Fitting a nanobody to a helical patch on a transposase

How do you grip a surface that is both charged and greasy? This helical site on a bacterial Mutator family transposase mixes acids, lysines and amides with leucine, isoleucine and tryptophan. Covering the nonpolar groups releases water favorably, but any polar group buried along with them needs a new hydrogen-bonding partner.

The target sequence, which may be a single domain of the protein: MQLCIVHQIRNSIKYVASKNQKEFLKDLKLVYQASTKEIAESELIRLNEKWGSKYLLVLKSWQNKWDNLSLFFKYPPA

The starting nanobody (VHH): QVQLVESGGGLVQVGGSLRLSCVVSGSTISVYNMGWYRQAPGKRREMVADIYFVGNTDYAGSVKGRFTISRDNAKKTSYLQMNNVKPEDTGVYYCRLSSGNDYWGQGTQVTVSS

Every structure and outcome here is a computer prediction, with nothing measured at the bench. Residues are numbered sequentially along each chain, without an antibody numbering scheme. Each candidate makes a swap in the best design so far, the incumbent, and is judged against it.

At the outset, the nanobody uses all three of its binding loops. CDR1 lies across target E41, L44, I45 and W66 and reaches Q63 and D67. CDR2 sets its F53 against target L44, I45, N48 and Q63, while CDR3 runs along target Q63, N64 and D67.

What does G100R do in the binder's CDR3?

Result: It scores far below the incumbent. G100 makes a backbone-to-backbone hydrogen bond with target N64, and with arginine there the nanobody can no longer be placed reliably. Arginine has the same backbone groups, so the loop probably depends on glycine's small size or its freedom to bend.

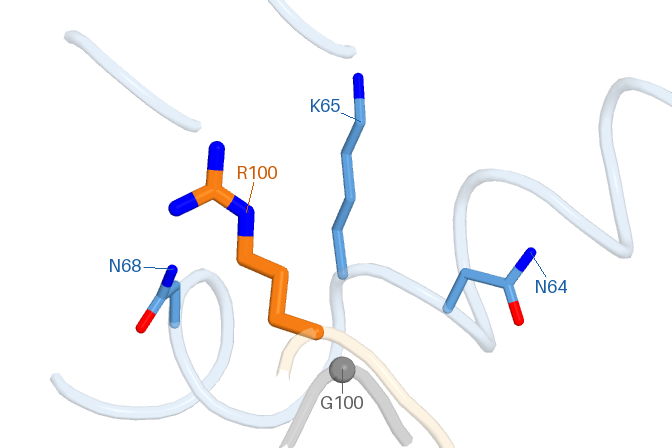
G100R beside target N64, K65 and N68, with the old side chain in gray, the new one in orange and target residues in blue. Only one of the repeated predictions is pictured each time, with dashes for its possible hydrogen bonds; the description keeps to bonds found in a majority of the models.

How does N101Y fare one position along?

Result: This is a much poorer predicted binder. N101 hydrogen bonds to target D67, whereas the tyrosine version has no dependable docking. Tyrosine can also donate a hydrogen bond, but its long, rigid ring may overshoot a partner that a short amide reaches.

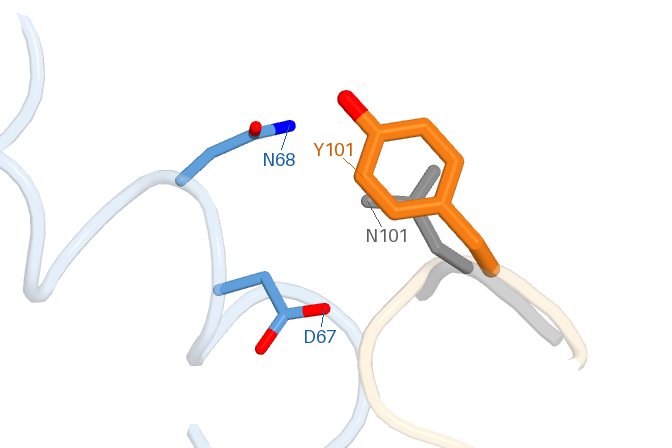
N101Y, laid onto the earlier design's pose, with target D67 and N68.

What happens with Y32N in CDR1?

Result: The candidate falls far below the incumbent. Y32 hydrogen bonds to target D67, and the complex becomes uncertain with asparagine. The side chain is still polar, but it likely lacks the reach and broad surface of the ring.

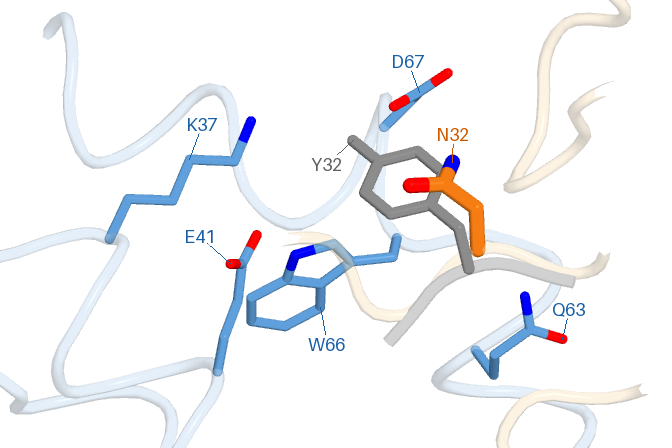
Y32N among target K37, E41, W66 and D67.

And Y32F at the same position?

Result: It too scores far below the incumbent. Phenylalanine keeps the ring and removes only the hydroxyl, yet no convincing arrangement emerges. That points to the hydroxyl's bond with target D67 as an important part of the interface.

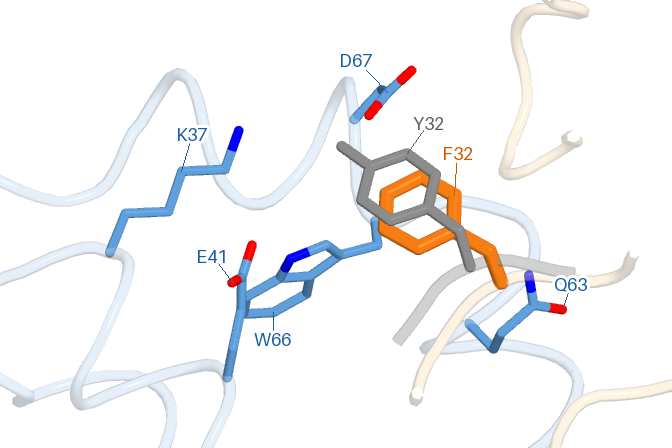
Y32F among target K37, E41, W66 and D67.

What does S30N change in CDR1?

Result: It scores about level with the incumbent, which stays. Serine and asparagine both rest against target I45. Trading one small polar group for another seems to offer this hydrocarbon side chain nothing new.

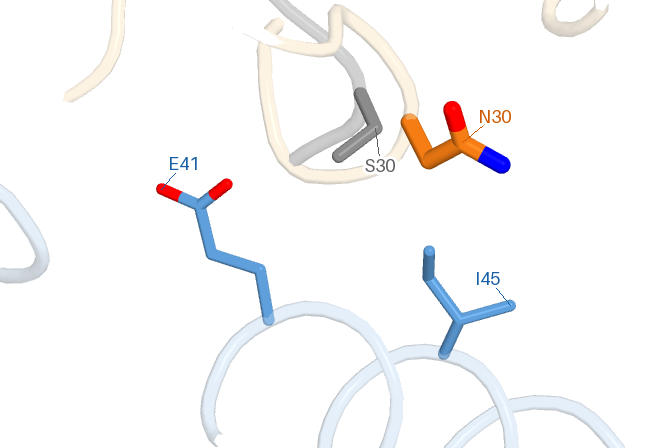
S30N next to target E41 and I45.

How about S27Y, earlier in that loop?

Result: The swap gives a poorer predicted binder. S27 has no consistent contact with the target, but tyrosine leaves the nanobody's placement in doubt. The contacts do not explain why.

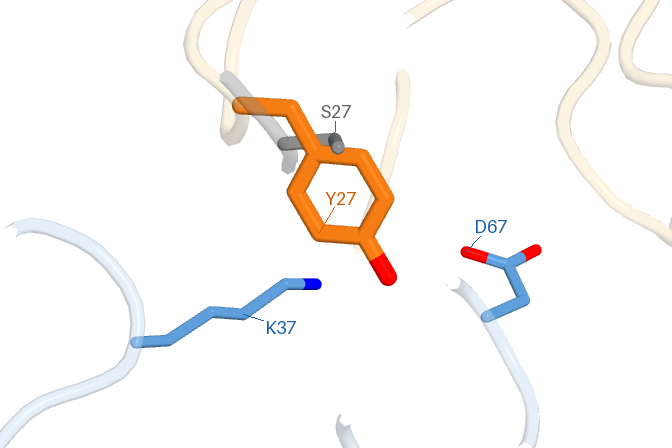
S27Y with target K37 and D67.

What comes of S30L?

Result: It scores above the incumbent and is carried forward. Leucine keeps the contact with target I45, leans against E41 and hydrogen bonds to E41 through its backbone. A nonpolar side chain plausibly suits the isoleucine and the carbon stem of the glutamate better than serine or asparagine does.

The changes spread. Binder T28 now touches target E38, Y32 gains a hydrogen bond to target K37, and S99 gains one to the backbone of target Q63. In CDR2, F53 loses contact with target L44 and N48, and V54 with target L56, suggesting that the whole nanobody settles a little differently.

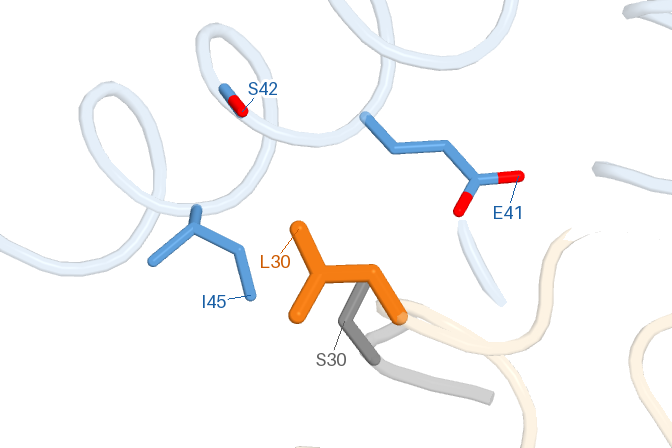
S30L beside target E41, S42 and I45.

With L30 in place, what does Y32D do?

Result: Predicted binding is far poorer. In this incumbent, Y32 hydrogen bonds to target K37 and D67 and lies against both, as well as W66. The aspartate version finds no reliable fit. Although an acid could pair with K37, it gives up the ring and probably brings negative charge too near D67.

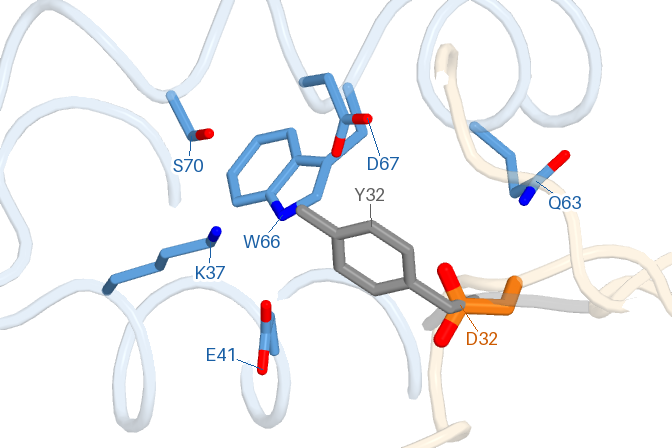
Y32D among target K37, E41, W66 and D67.

What if the swap is Y32S?

Result: It scores below the incumbent. Serine only grazes target Q63, and the tyrosine's contacts disappear. Binder L30 also loses its backbone bond to target E41. In CDR3, S99 trades its bond to the backbone of target Q63 for one to D67, and N101 bonds to D67 through its backbone instead of its side chain. This rearrangement apparently cannot replace the tyrosine.

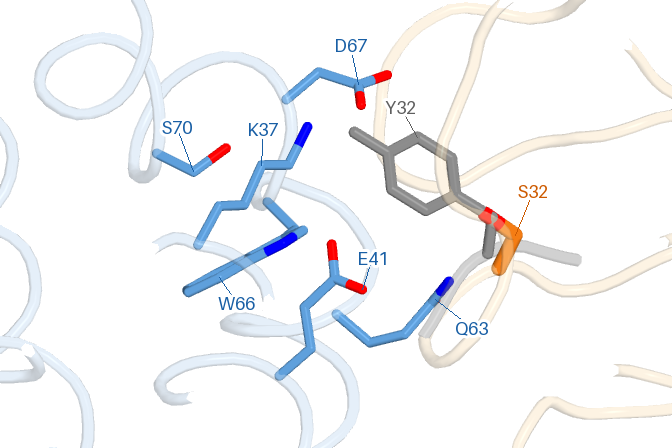
Y32S among target K37, Q63, W66 and D67.

How does Y103K fare at the end of CDR3?

Result: The candidate scores far below the incumbent. Y103 sits against target D67 and hydrogen bonds to it, while lysine yields no trustworthy complex. A positive charge near an acid looks attractive on paper, but a flexible chain may be a poor substitute for a donor held in position by a ring.

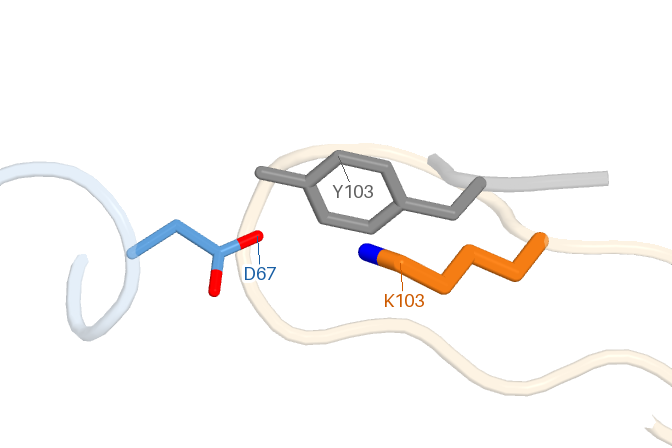
Y103K beside target D67.

What about Y103S?

Result: This is also a much poorer predicted binder. Tyrosine's bond and contact with target D67 give way to an uncertain docking. Serine retains a hydroxyl, but presumably holds it too close to the binder's backbone to do the same job.

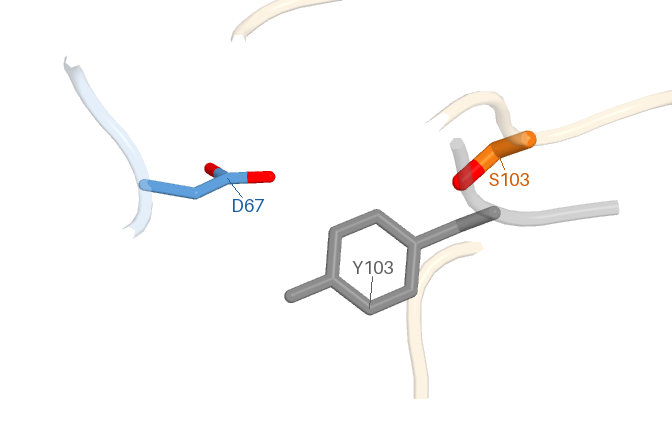
Y103S beside target D67.

What does V31F do in the middle of CDR1?

Result: It is a better predicted binder and joins S30L in the incumbent. Valine touches target E41, L44, I45 and W66. Phenylalanine gives up I45, keeps the others and extends to W62 and Q63, with the backbone hydrogen bonds to target E41 and Q63 intact. Binder F53 also regains its contact with target N48. The larger ring appears to fill the leucine- and tryptophan-lined space between the helices more fully, without dislodging the backbone.

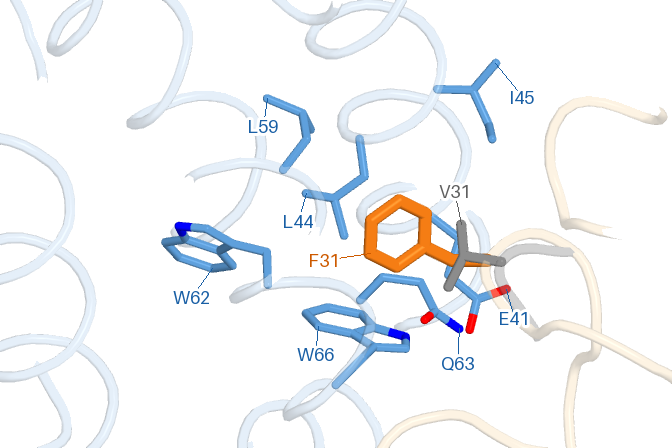
V31F among target E41, L44, I45, W62, Q63 and W66.

How does the design respond to T28L in CDR1?

Result: It drops far below the incumbent. T28 nestles against target K37 and E38 and hydrogen bonds to E41. With leucine, the prediction settles on no clear binding mode. Losing the hydroxyl and adding greasy bulk probably both fit badly in this charged corner.

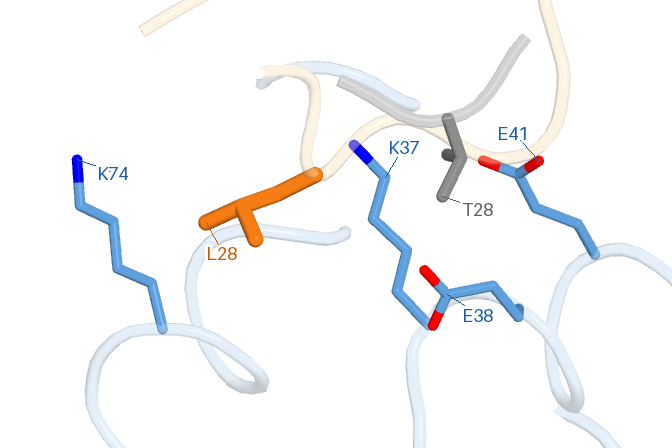
T28L, laid onto the earlier design's pose, with target K37, E38 and E41.

What is the effect of S99A in CDR3?

Result: The candidate scores above the incumbent, so S99A is kept alongside S30L and V31F. Serine's hydroxyl bonds to the target backbone at Q63 and D67. Alanine forfeits those bonds but preserves the backbone-to-backbone ones with target W66 and D67, and it fits snugly against both residues. Binder N101 also gains close contact with D67. One reading is that the hydroxyl does not repay the cost of shedding its water, and a methyl group fits more comfortably.

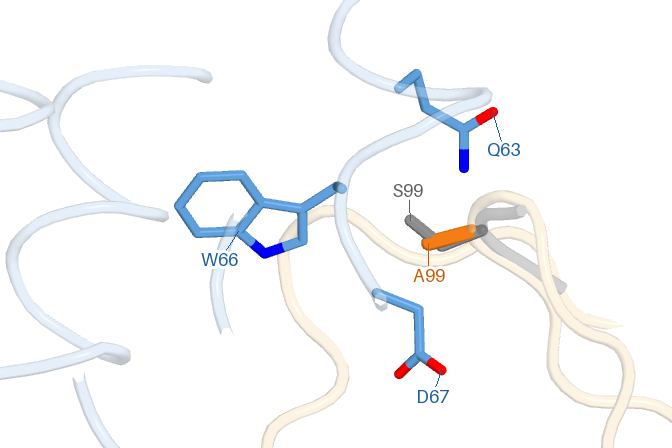
S99A beside target Q63, W66 and D67.

What follows from A99T?

Result: Threonine makes a far poorer predicted binder. It touches target Q63, but alanine's backbone bonds and contacts with W66 and D67 are gone. Binder S98 loses its backbone bond to target Q63, and binder Y32 and N101 no longer press against D67. The branched side chain likely needs more room than serine or alanine and pushes the loop out of register.

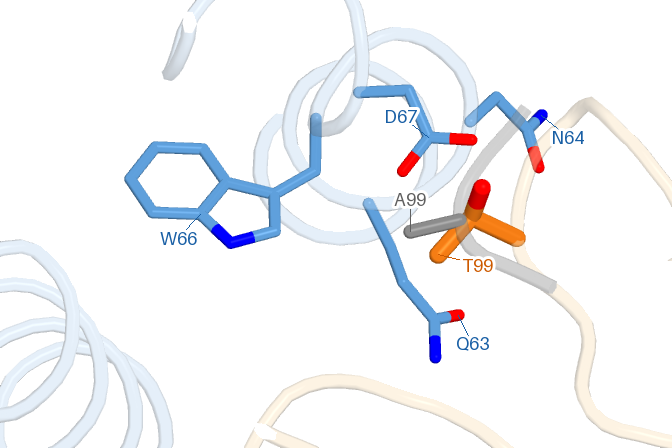
A99T beside target Q63, N64, W66 and D67.

Back in CDR1, what does T28R do?

Result: It scores far below the incumbent. Arginine still touches target E38 but loses threonine's contact with K37 and hydrogen bond to E41. Binder F31 loses its backbone bond to target E41, Y32 its contact with that glutamate, and A99 its contact with target D67. Even with acids nearby, a short, well-placed hydroxyl seems to matter more than a positive charge.

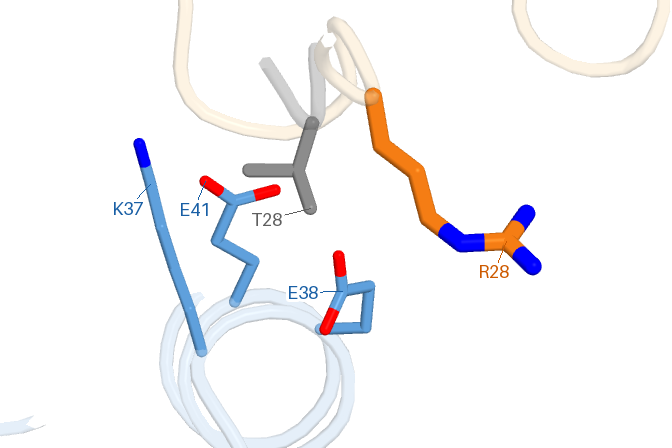
T28R next to target K37, E38 and E41.

How does L30K compare?

Result: The candidate is a much poorer predicted binder. In the incumbent, L30 lies against target E41 and bonds to it through the backbone, whereas the lysine version cannot be positioned with any certainty. Since neutral serine and asparagine are tolerated here in the starting design, lysine's charge or length is a likelier culprit than polarity alone.

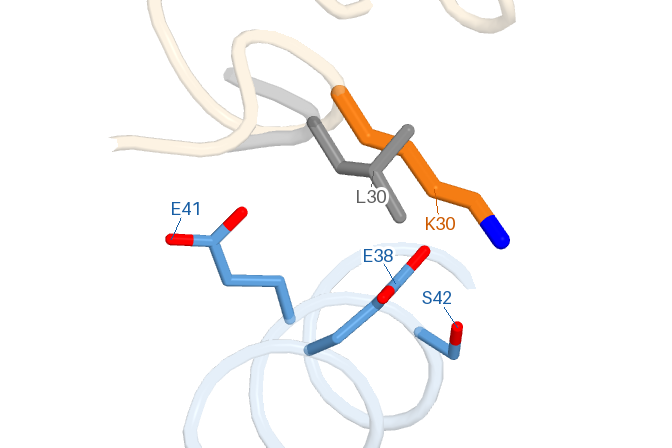
L30K, laid onto the earlier design's pose, with target E38, E41 and S42.

What does Y32N do in the current incumbent?

Result: It scores far below, just as it does in the starting design. Y32 now hydrogen bonds to target K37 and D67 and makes close contact with those residues, E41 and W66. Asparagine again leaves the docking unresolved, so the gains elsewhere do not appear to make this tyrosine dispensable.

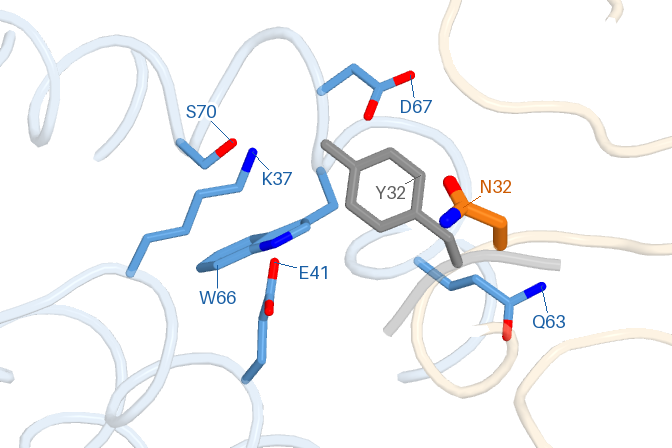
Y32N among target K37, E41, W66, D67 and S70.

The best design overall carries S30L, V31F and S99A. It scores far above the starting nanobody, and its interface is predicted with confidence.

Its sequence: QVQLVESGGGLVQVGGSLRLSCVVSGSTILFYNMGWYRQAPGKRREMVADIYFVGNTDYAGSVKGRFTISRDNAKKTSYLQMNNVKPEDTGVYYCRLSAGNDYWGQGTQVTVSS

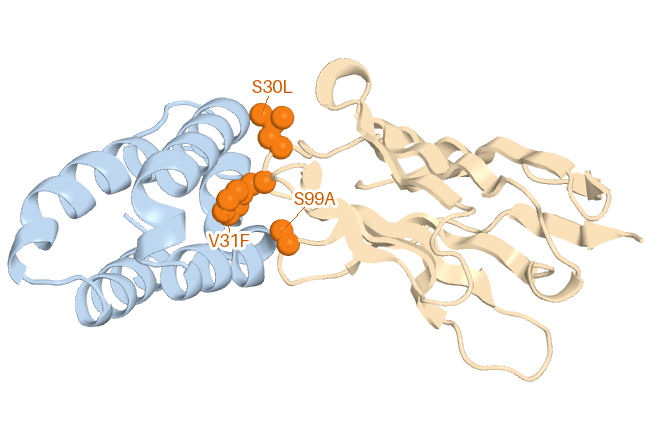
The whole final complex, with the target in pale blue, the binder in pale orange and the side chains that differ from the start as orange spheres.

So what does this target want? The predictions favor neutral, precisely placed hydrogen-bond donors around its acids. Target E41 is met by the hydroxyl of binder T28 and the backbones of L30 and F31. Target D67 is met by binder Y32, N101, Y103 and the backbone of A99. Tyrosine beats every alternative tried at binder positions 32 and 103, while the short polar residues fare best at 28 and 101.

Between these anchors, the predictions favor nonpolar side chains sized to the space: leucine at binder position 30, phenylalanine at 31 against target L44, W62 and W66, and alanine at 99. Glycine at 100 keeps its backbone pairing with target N64. Binder N33, F53 and S98 also engage target Q63, though no swap tests them.

The things to avoid, by these predictions, are extra bulk at binder positions 99 to 101, tyrosine at 27, and removing or shortening the groups that reach target E41 and D67. Simple charge matching is a poor guide too: arginine at binder position 28 and lysine at 30 or 103 each replace a residue beside a target acid, and each gives a far poorer predicted binder.